# Designing a minibinder against proteinase inhibitor SMPI

The target is proteinase inhibitor I36 SMPI, from Streptomycetaceae.

Target sequence: MRTTTPATMLTAATLAAATVLLPTAAPAAGAAAVPRGTCGPGELCLWGKPDYRGARQTHELFRVEIQNCVPLPPGTDAQSLVNRLGRPVTTYQSDECEETGEFETYPGDGTWIPQSPHRVRAFKVWER

Starting binder: DADELRRREAKIYSKALADDLGIDYEDAFKDFARRASNGGLPPDDPDFQTSLYYYLRWLKRRQ

Folding the sequences together gives this model.
Amino acid sequence: MRTTTPATMLTAATLAAATVLLPTAAPAAGAAAVPRGTCGPGELCLWGKPDYRGARQTHELFRVEIQNCVPLPPGTDAQSLVNRLGRPVTTYQSDECEETGEFETYPGDGTWIPQSPHRVRAFKVWER
Amino acid sequence: DADELRRREAKIYSKALADDLGIDYEDAFKDFARRASNGGLPPDDPDFQTSLYYYLRWLKRRQ
């Protein structure tokens, strides 16, 4: 009966005060969205991963030969793309633009593709 | 203008495609909007509706 003191004090002192260290939340590091201008007018942009992630390559309209197969560099492929060339683009699973593999055609009026249905290894640019 | 006409047509085709697939257009729209924002494409952009159509085509291929 002599140790009445302080079970209550421990309760009061402890728990209310100890929780004040909220970590400064680092912003959740979702990869920042790429700006619209990352793929500008007159460009075809391809990324190695879905959702515009990984190694990016850019192809400009004035540098590509219309209707010719343009293979991606050896050992590379793409899984997301933006077509802002102003021309239709066909993407191919074949690195020789063979239509025996998968392919898809995207219009030239601005197409944002977060996930290609195939790994892109080559493309063609069409006049229309 | 021609861009506005294209957007309206793409939206019509997207709704028809979602119905054909048996998926909810609004759910596909929200899912695509989240992924498109990663590429800097907001829902009111003239390029959004065409891009959504190709997203629905991709969803169809997964079936």

Every structure and outcome here reflects a prediction model's view of the interface, and nothing was measured in a lab.

## The binder's loop and flanking helices

What happens with Leu41→Val and Asp45→Glu in the binder's loop? The design ranks far worse than the start and cannot be placed reliably on the target. Leu41 originally rests against target Trp112, and Asp45 forms a salt bridge with target Arg36. Both substitutions keep the chemistry but alter the reach, and either could be responsible.

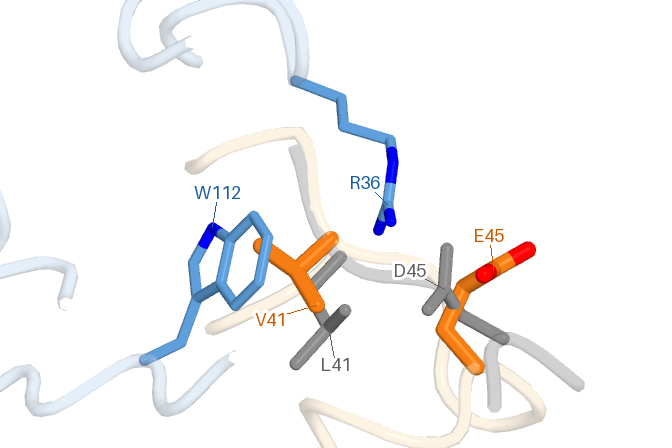
Leu41→Val and Asp45→Glu, overlaid on the earlier pose near target Arg36 and Trp112, with old side chains gray, new ones orange and target residues blue. Only one of the repeated predictions is pictured each time, with dashes for its possible hydrogen bonds; the text follows the consensus of the predictions, so the two can differ.

How about Asn38→Leu in helix 2, with Tyr54→Phe and Tyr55→Phe in helix 3? Computed binding drops sharply. Leu38 meets target Asp51 and Tyr52, while its backbone hydrogen bonding moves from target Val34 to Arg36 and Gly37. Phe54 keeps target Tyr106 and Pro107 and adds Ile113, but Phe55 only grazes target Pro114, which the tyrosine lay against. No single substitution can be blamed.

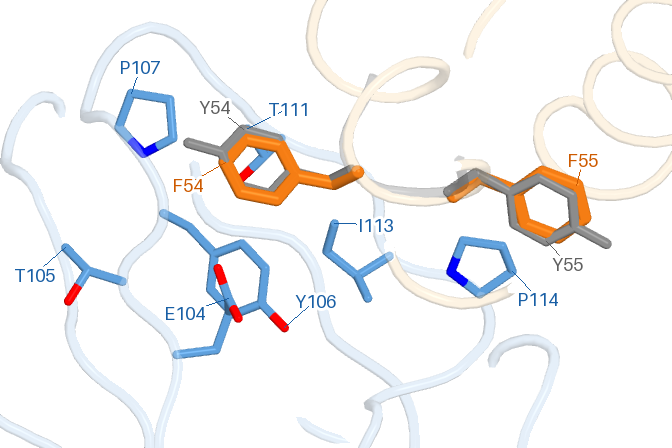
Tyr54→Phe and Tyr55→Phe near target Tyr106, Pro107, Ile113 and Pro114.

What does Asn38→Glu do alone? It ranks worse than the start. The backbone hydrogen bond shifts from target Val34 to Arg36, and the glutamate forms salt bridges with target Arg36 and Arg53. It also sits near target Asp51, where repulsion may outweigh those gains.

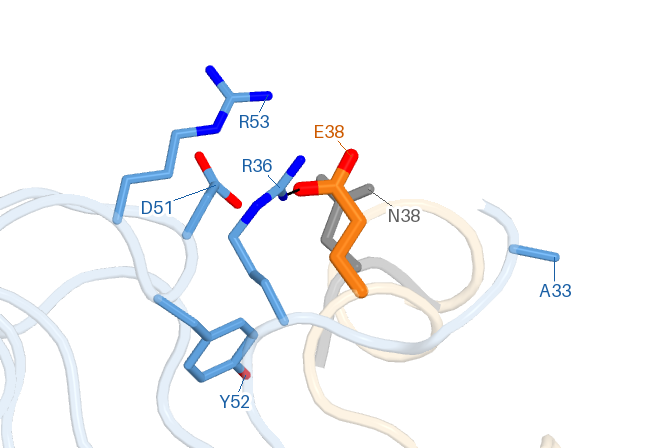
Asn38→Glu among target Arg36, Asp51, Tyr52 and Arg53.

Suppose helix 3 takes Tyr54→His, Arg57→Glu and Trp58→Leu? By the score, this is far inferior. His54 trades target Tyr106 for Thr111, Leu58 trades target Gln115 for Glu104 and Ile113, and binder Arg61 leaves target Pro117. Reversing the charge at 57 removes a salt bridge with target Glu104, a plausible cost that this design does not isolate.

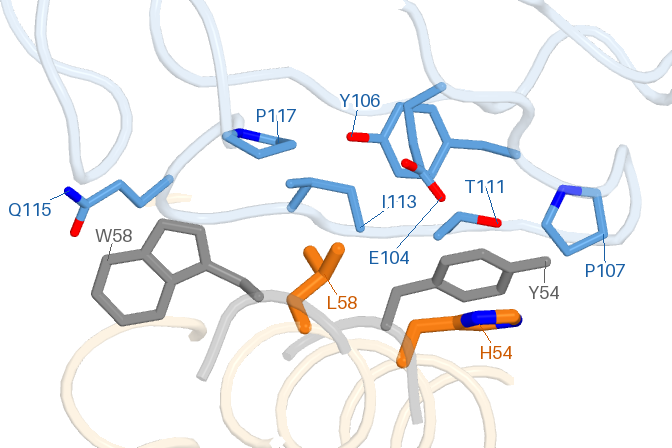
Tyr54→His and Trp58→Leu near target Glu104, Tyr106, Pro107, Gln115 and Pro117.

What follows from Arg6→Lys in helix 1 and Gly40→Pro in the loop? The design ranks much lower, with no dependable binding pose. Arg6 had paired with target Asp109, and Gly40 had made a backbone hydrogen bond with target Val34. Proline restricts the backbone and lacks an amide hydrogen, making it a suspect, though the lysine may also matter.

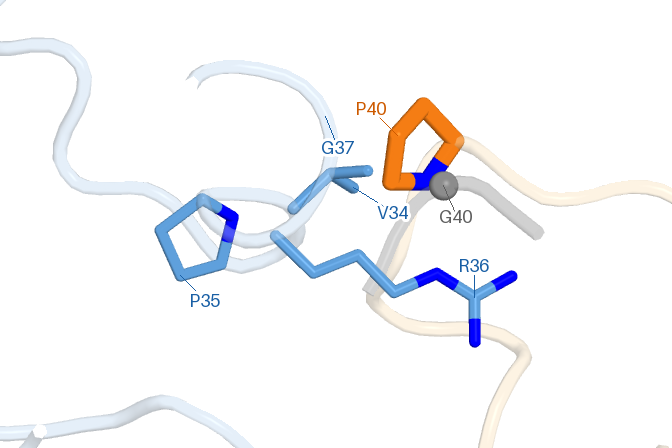
Gly40→Pro beside target Val34, Pro35, Arg36 and Gly37.

Where do Asp45→His in the loop and Arg61→Val in helix 3 leave us? Computed binding goes down. His45 gives up the salt bridge with target Arg36 and leans on Trp112 instead. The short, uncharged Val61 holds neither target Glu104 nor Pro117, both of which the arginine reached. Either loss could explain the decline.

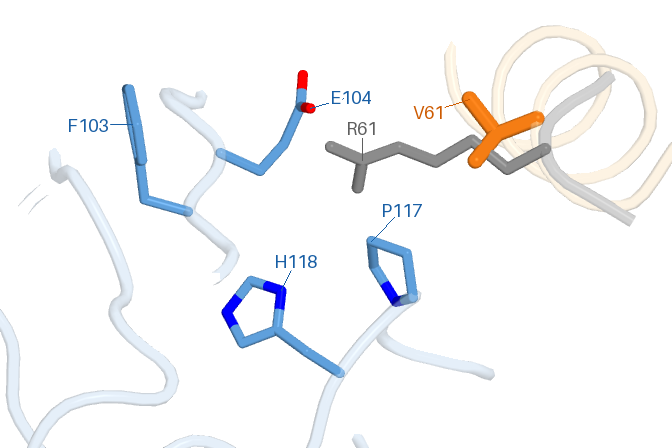
Arg61→Val near target Phe103, Glu104, Pro117 and His118.

And Arg35→Lys in helix 2, paired with Asp47→Leu in helix 3? This ranks far worse, and its placement is uncertain. Arg35 had bridged to target Asp51 while lying against Pro114; Asp47 had bridged to target Arg36 while touching Gly110 and Trp112. Lysine lacks arginine's flat guanidinium group and leucine is nonpolar, so either may fit poorly.

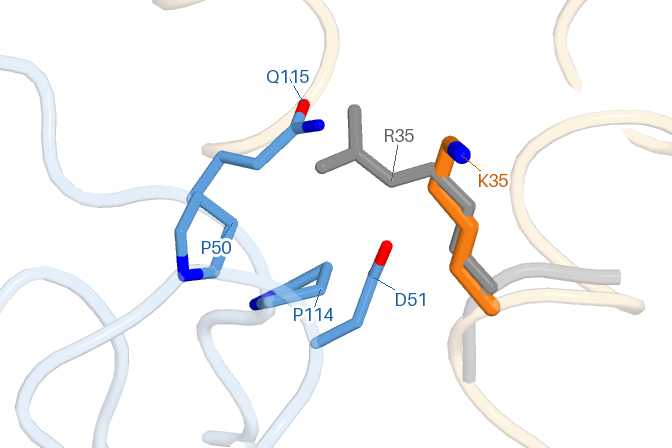
Arg35→Lys near target Pro50, Asp51, Pro114 and Gln115.

What about Leu52→Phe in helix 3? Computed binding falls steeply. Neither side chain makes lasting contact with the target, yet binder Tyr55 loses target Pro114. The larger ring probably disturbs the binder's own packing.

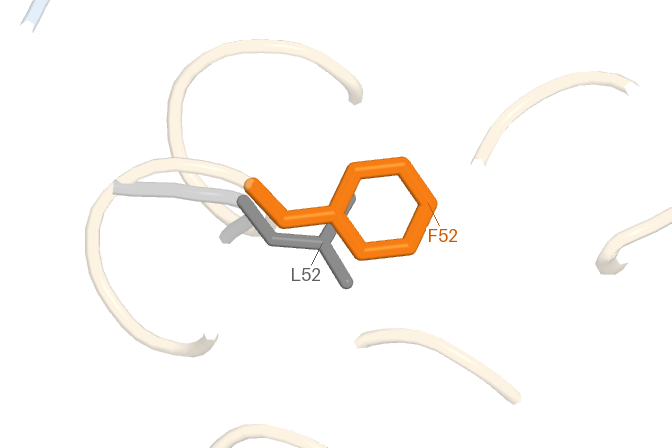
Leu52→Phe, with no target residue close enough to draw.

How do Arg35→Lys and Gly39→Ala in helix 2 fare with Leu41→Lys in the loop? The design is greatly inferior by the score and has no trustworthy pose. Arg35's contacts with target Asp51 and Pro114 are at stake, as are Gly39's backbone hydrogen bond to target Trp112 and Leu41's packing against that ring. Their effects cannot be separated.

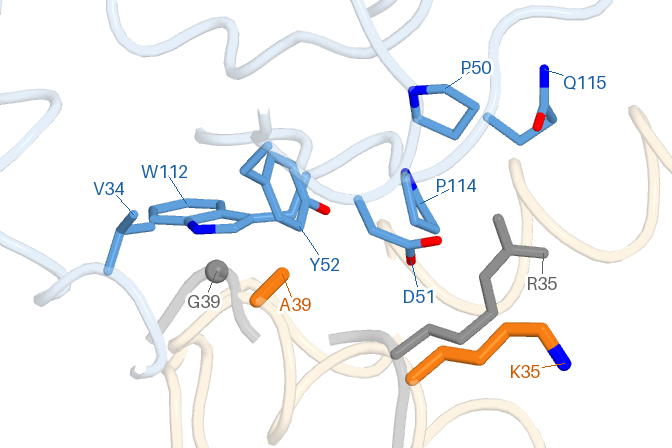
Gly39→Ala and Arg35→Lys, overlaid on the earlier pose near target Val34, Asp51, Trp112 and Pro114.

## Facing the target's Tyr52 and Trp112

What does Asn38→Leu do by itself? It ranks better than the start and becomes the best design so far. Leucine keeps the backbone hydrogen bond with target Val34 and settles against target Asp51 and Tyr52. It likely helps by covering the ring without placing a charge beside the aspartate. The earlier decline involving Leu38 therefore seems to require one or both phenylalanines.

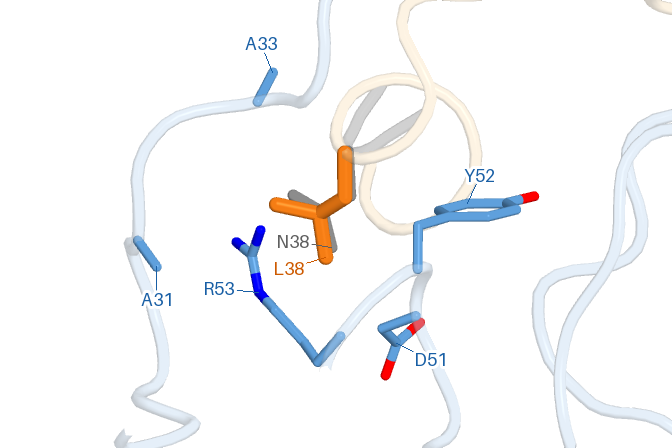
Asn38→Leu beside target Asp51, Tyr52 and Arg53.

With Leu38 carried forward, what comes of Leu41→Asn? The design ranks far lower, and the model cannot settle on a pose. A small polar amide is presumably a poor replacement for leucine against target Trp112.

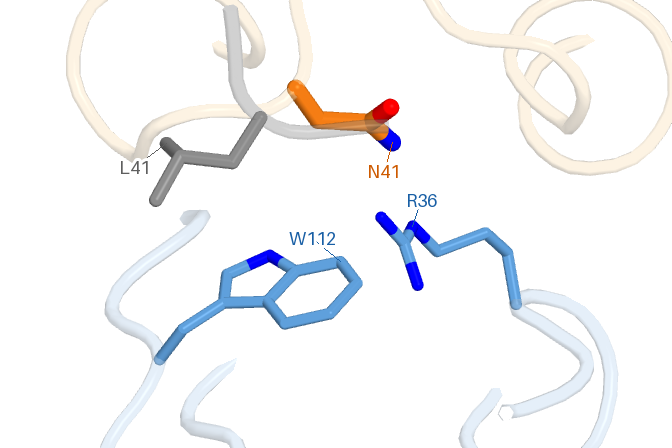
Leu41→Asn near target Arg36 and Trp112.

And Leu41→Arg? Computed binding goes down heavily. Arginine still lies against target Trp112, and binder Phe48 joins it, but its charge approaches target Arg84, while binder Asp3 nears target Asp109. Binder Leu38 and Gly40 lose their backbone bonds to target Val34, and Gly39 loses its bond to Trp112. Touching the tryptophan is apparently not enough: leucine's shape and neutrality may also support the loop.

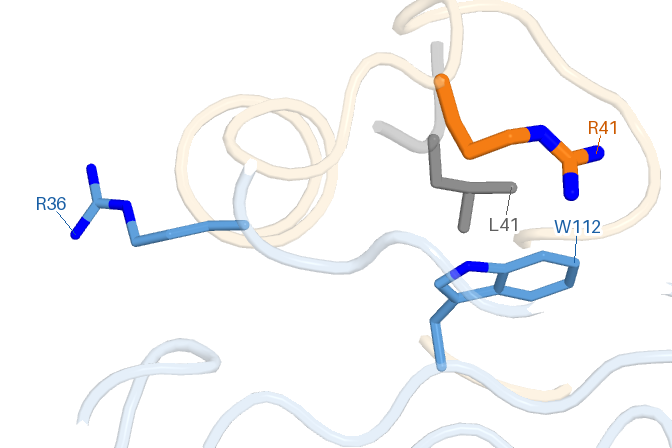
Leu41→Arg near target Arg36 and Trp112.

## Helix 3 and the helix 1 side of the binder

What is the effect of Asp47→Asn? It ranks about level with the best design so far and is not kept. Asparagine still touches target Gly110 and Trp112 but loses the salt bridge with Arg36. Binder Asp45 also leaves Arg36, and Leu38 and Gly40 lose their backbone bonds to target Val34. These contacts appear dispensable here.

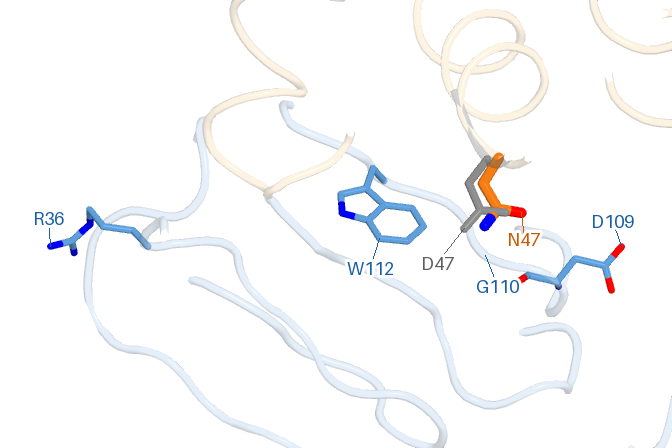
Asp47→Asn near target Arg36, Gly110 and Trp112.

What if Asp47→Asn comes with Arg8→Glu in helix 1? Computed binding is essentially unchanged, and neither is carried forward. Position 8 has no stable target contact with either charge, and the same bonds to target Arg36 and Val34 disappear.

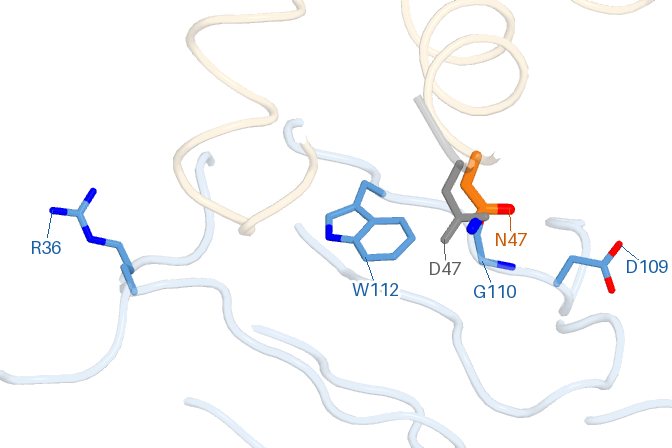
Asp47→Asn, in the design with Glu8, near target Arg36, Gly110 and Trp112.

How about Asp47→Asn with Leu21→Ile in helix 1 and Ile23→Val in the following loop? This ranks higher, and all three enter the best design so far. The bonds to target Arg36 and Val34 vanish as before, while binder Tyr54 gains contact with target Glu104. Positions 21 and 23 stay off the interface. Since Asn47 alone changed little, one or both may help indirectly, perhaps through internal packing.

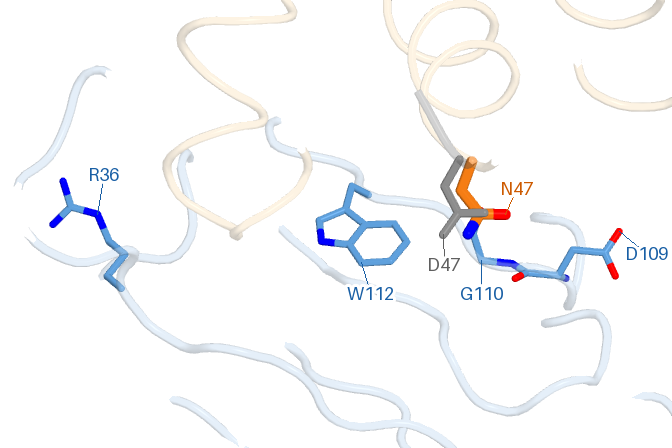
Asp47→Asn, in the design with Ile21 and Val23, near target Arg36, Gly110 and Trp112.

What does Trp58→Leu do to helix 3 in this design? The ranking hardly moves, so the best design so far stands. Leucine touches target Gln115 and Pro117 just as tryptophan did, suggesting that this patch needs no large ring.

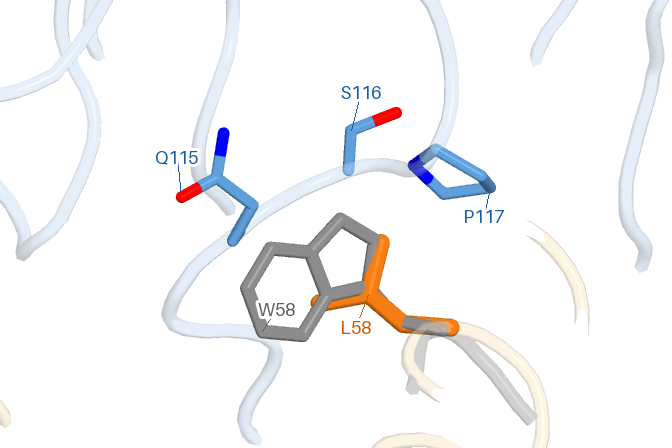
Trp58→Leu beside target Gln115, Ser116 and Pro117.

And Trp58→Leu together with Tyr13→Lys in helix 1? The design is superior by the score, and both are kept. Leu58 retains target Gln115 and Pro117, while binder Arg61 loses a salt bridge with target Glu102. Position 13 has no lasting target contact before or after. The comparison points to Lys13, alone or with Leu58, but the contacts do not explain the gain.

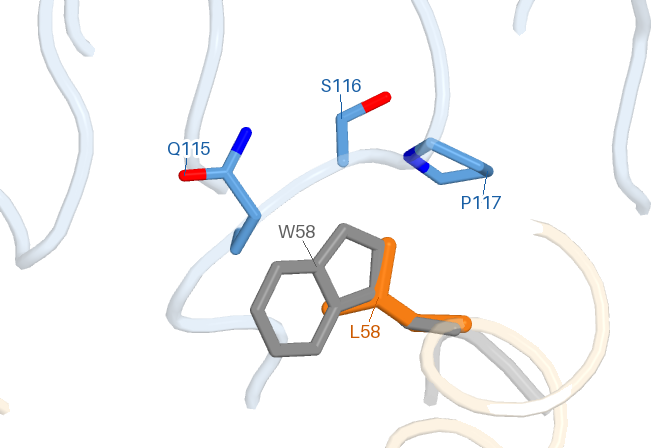
Trp58→Leu, in the design with Lys13, beside target Gln115, Ser116 and Pro117.

## The whole interface

The best design overall carries Tyr13→Lys, Leu21→Ile, Ile23→Val, Asn38→Leu, Asp47→Asn and Trp58→Leu. It ranks far better than the start, and its interface is predicted with confidence.

Final binder: DADELRRREAKIKSKALADDIGVDYEDAFKDFARRASLGGLPPDDPNFQTSLYYYLRLLKRRQ

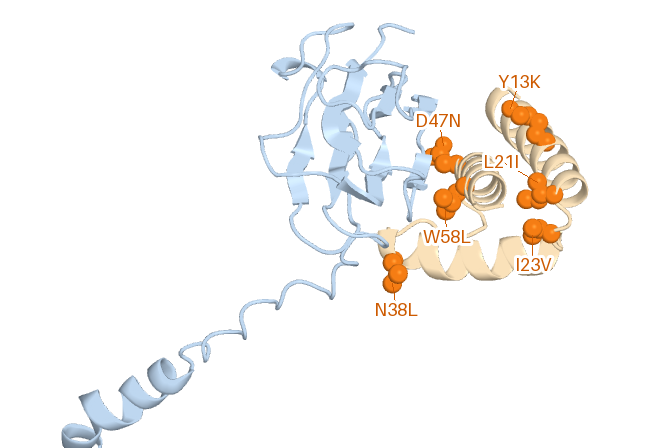
The final complex, with the target pale blue, the binder pale orange and side chains that differ from the start as orange spheres.

What does this target want? The predictions favor leucine at binder position 41 against target Trp112, and leucine at 38 against target Asp51 and Tyr52. Binder Gly39 and Ser51 add hydrogen bonds at Trp112. Aromatic side chains line the nearby surface: binder Phe32 and Tyr55 meet target Pro114, and Tyr54 meets target Tyr106 and Pro107. Leucine suffices at 58, and asparagine serves as well as aspartate at 47.

The favored designs also keep arginines facing the target's acids: binder Arg6 at Asp109, Arg35 at Asp51, and Arg57 and Arg61 at Glu104. These arginines, the tyrosines at 54 and 55, and the glycines at 39 and 40 were changed only in combinations, so their individual importance is uncertain. The predictions argue most directly against glutamate at 38, asparagine or arginine at 41, and phenylalanine at 52.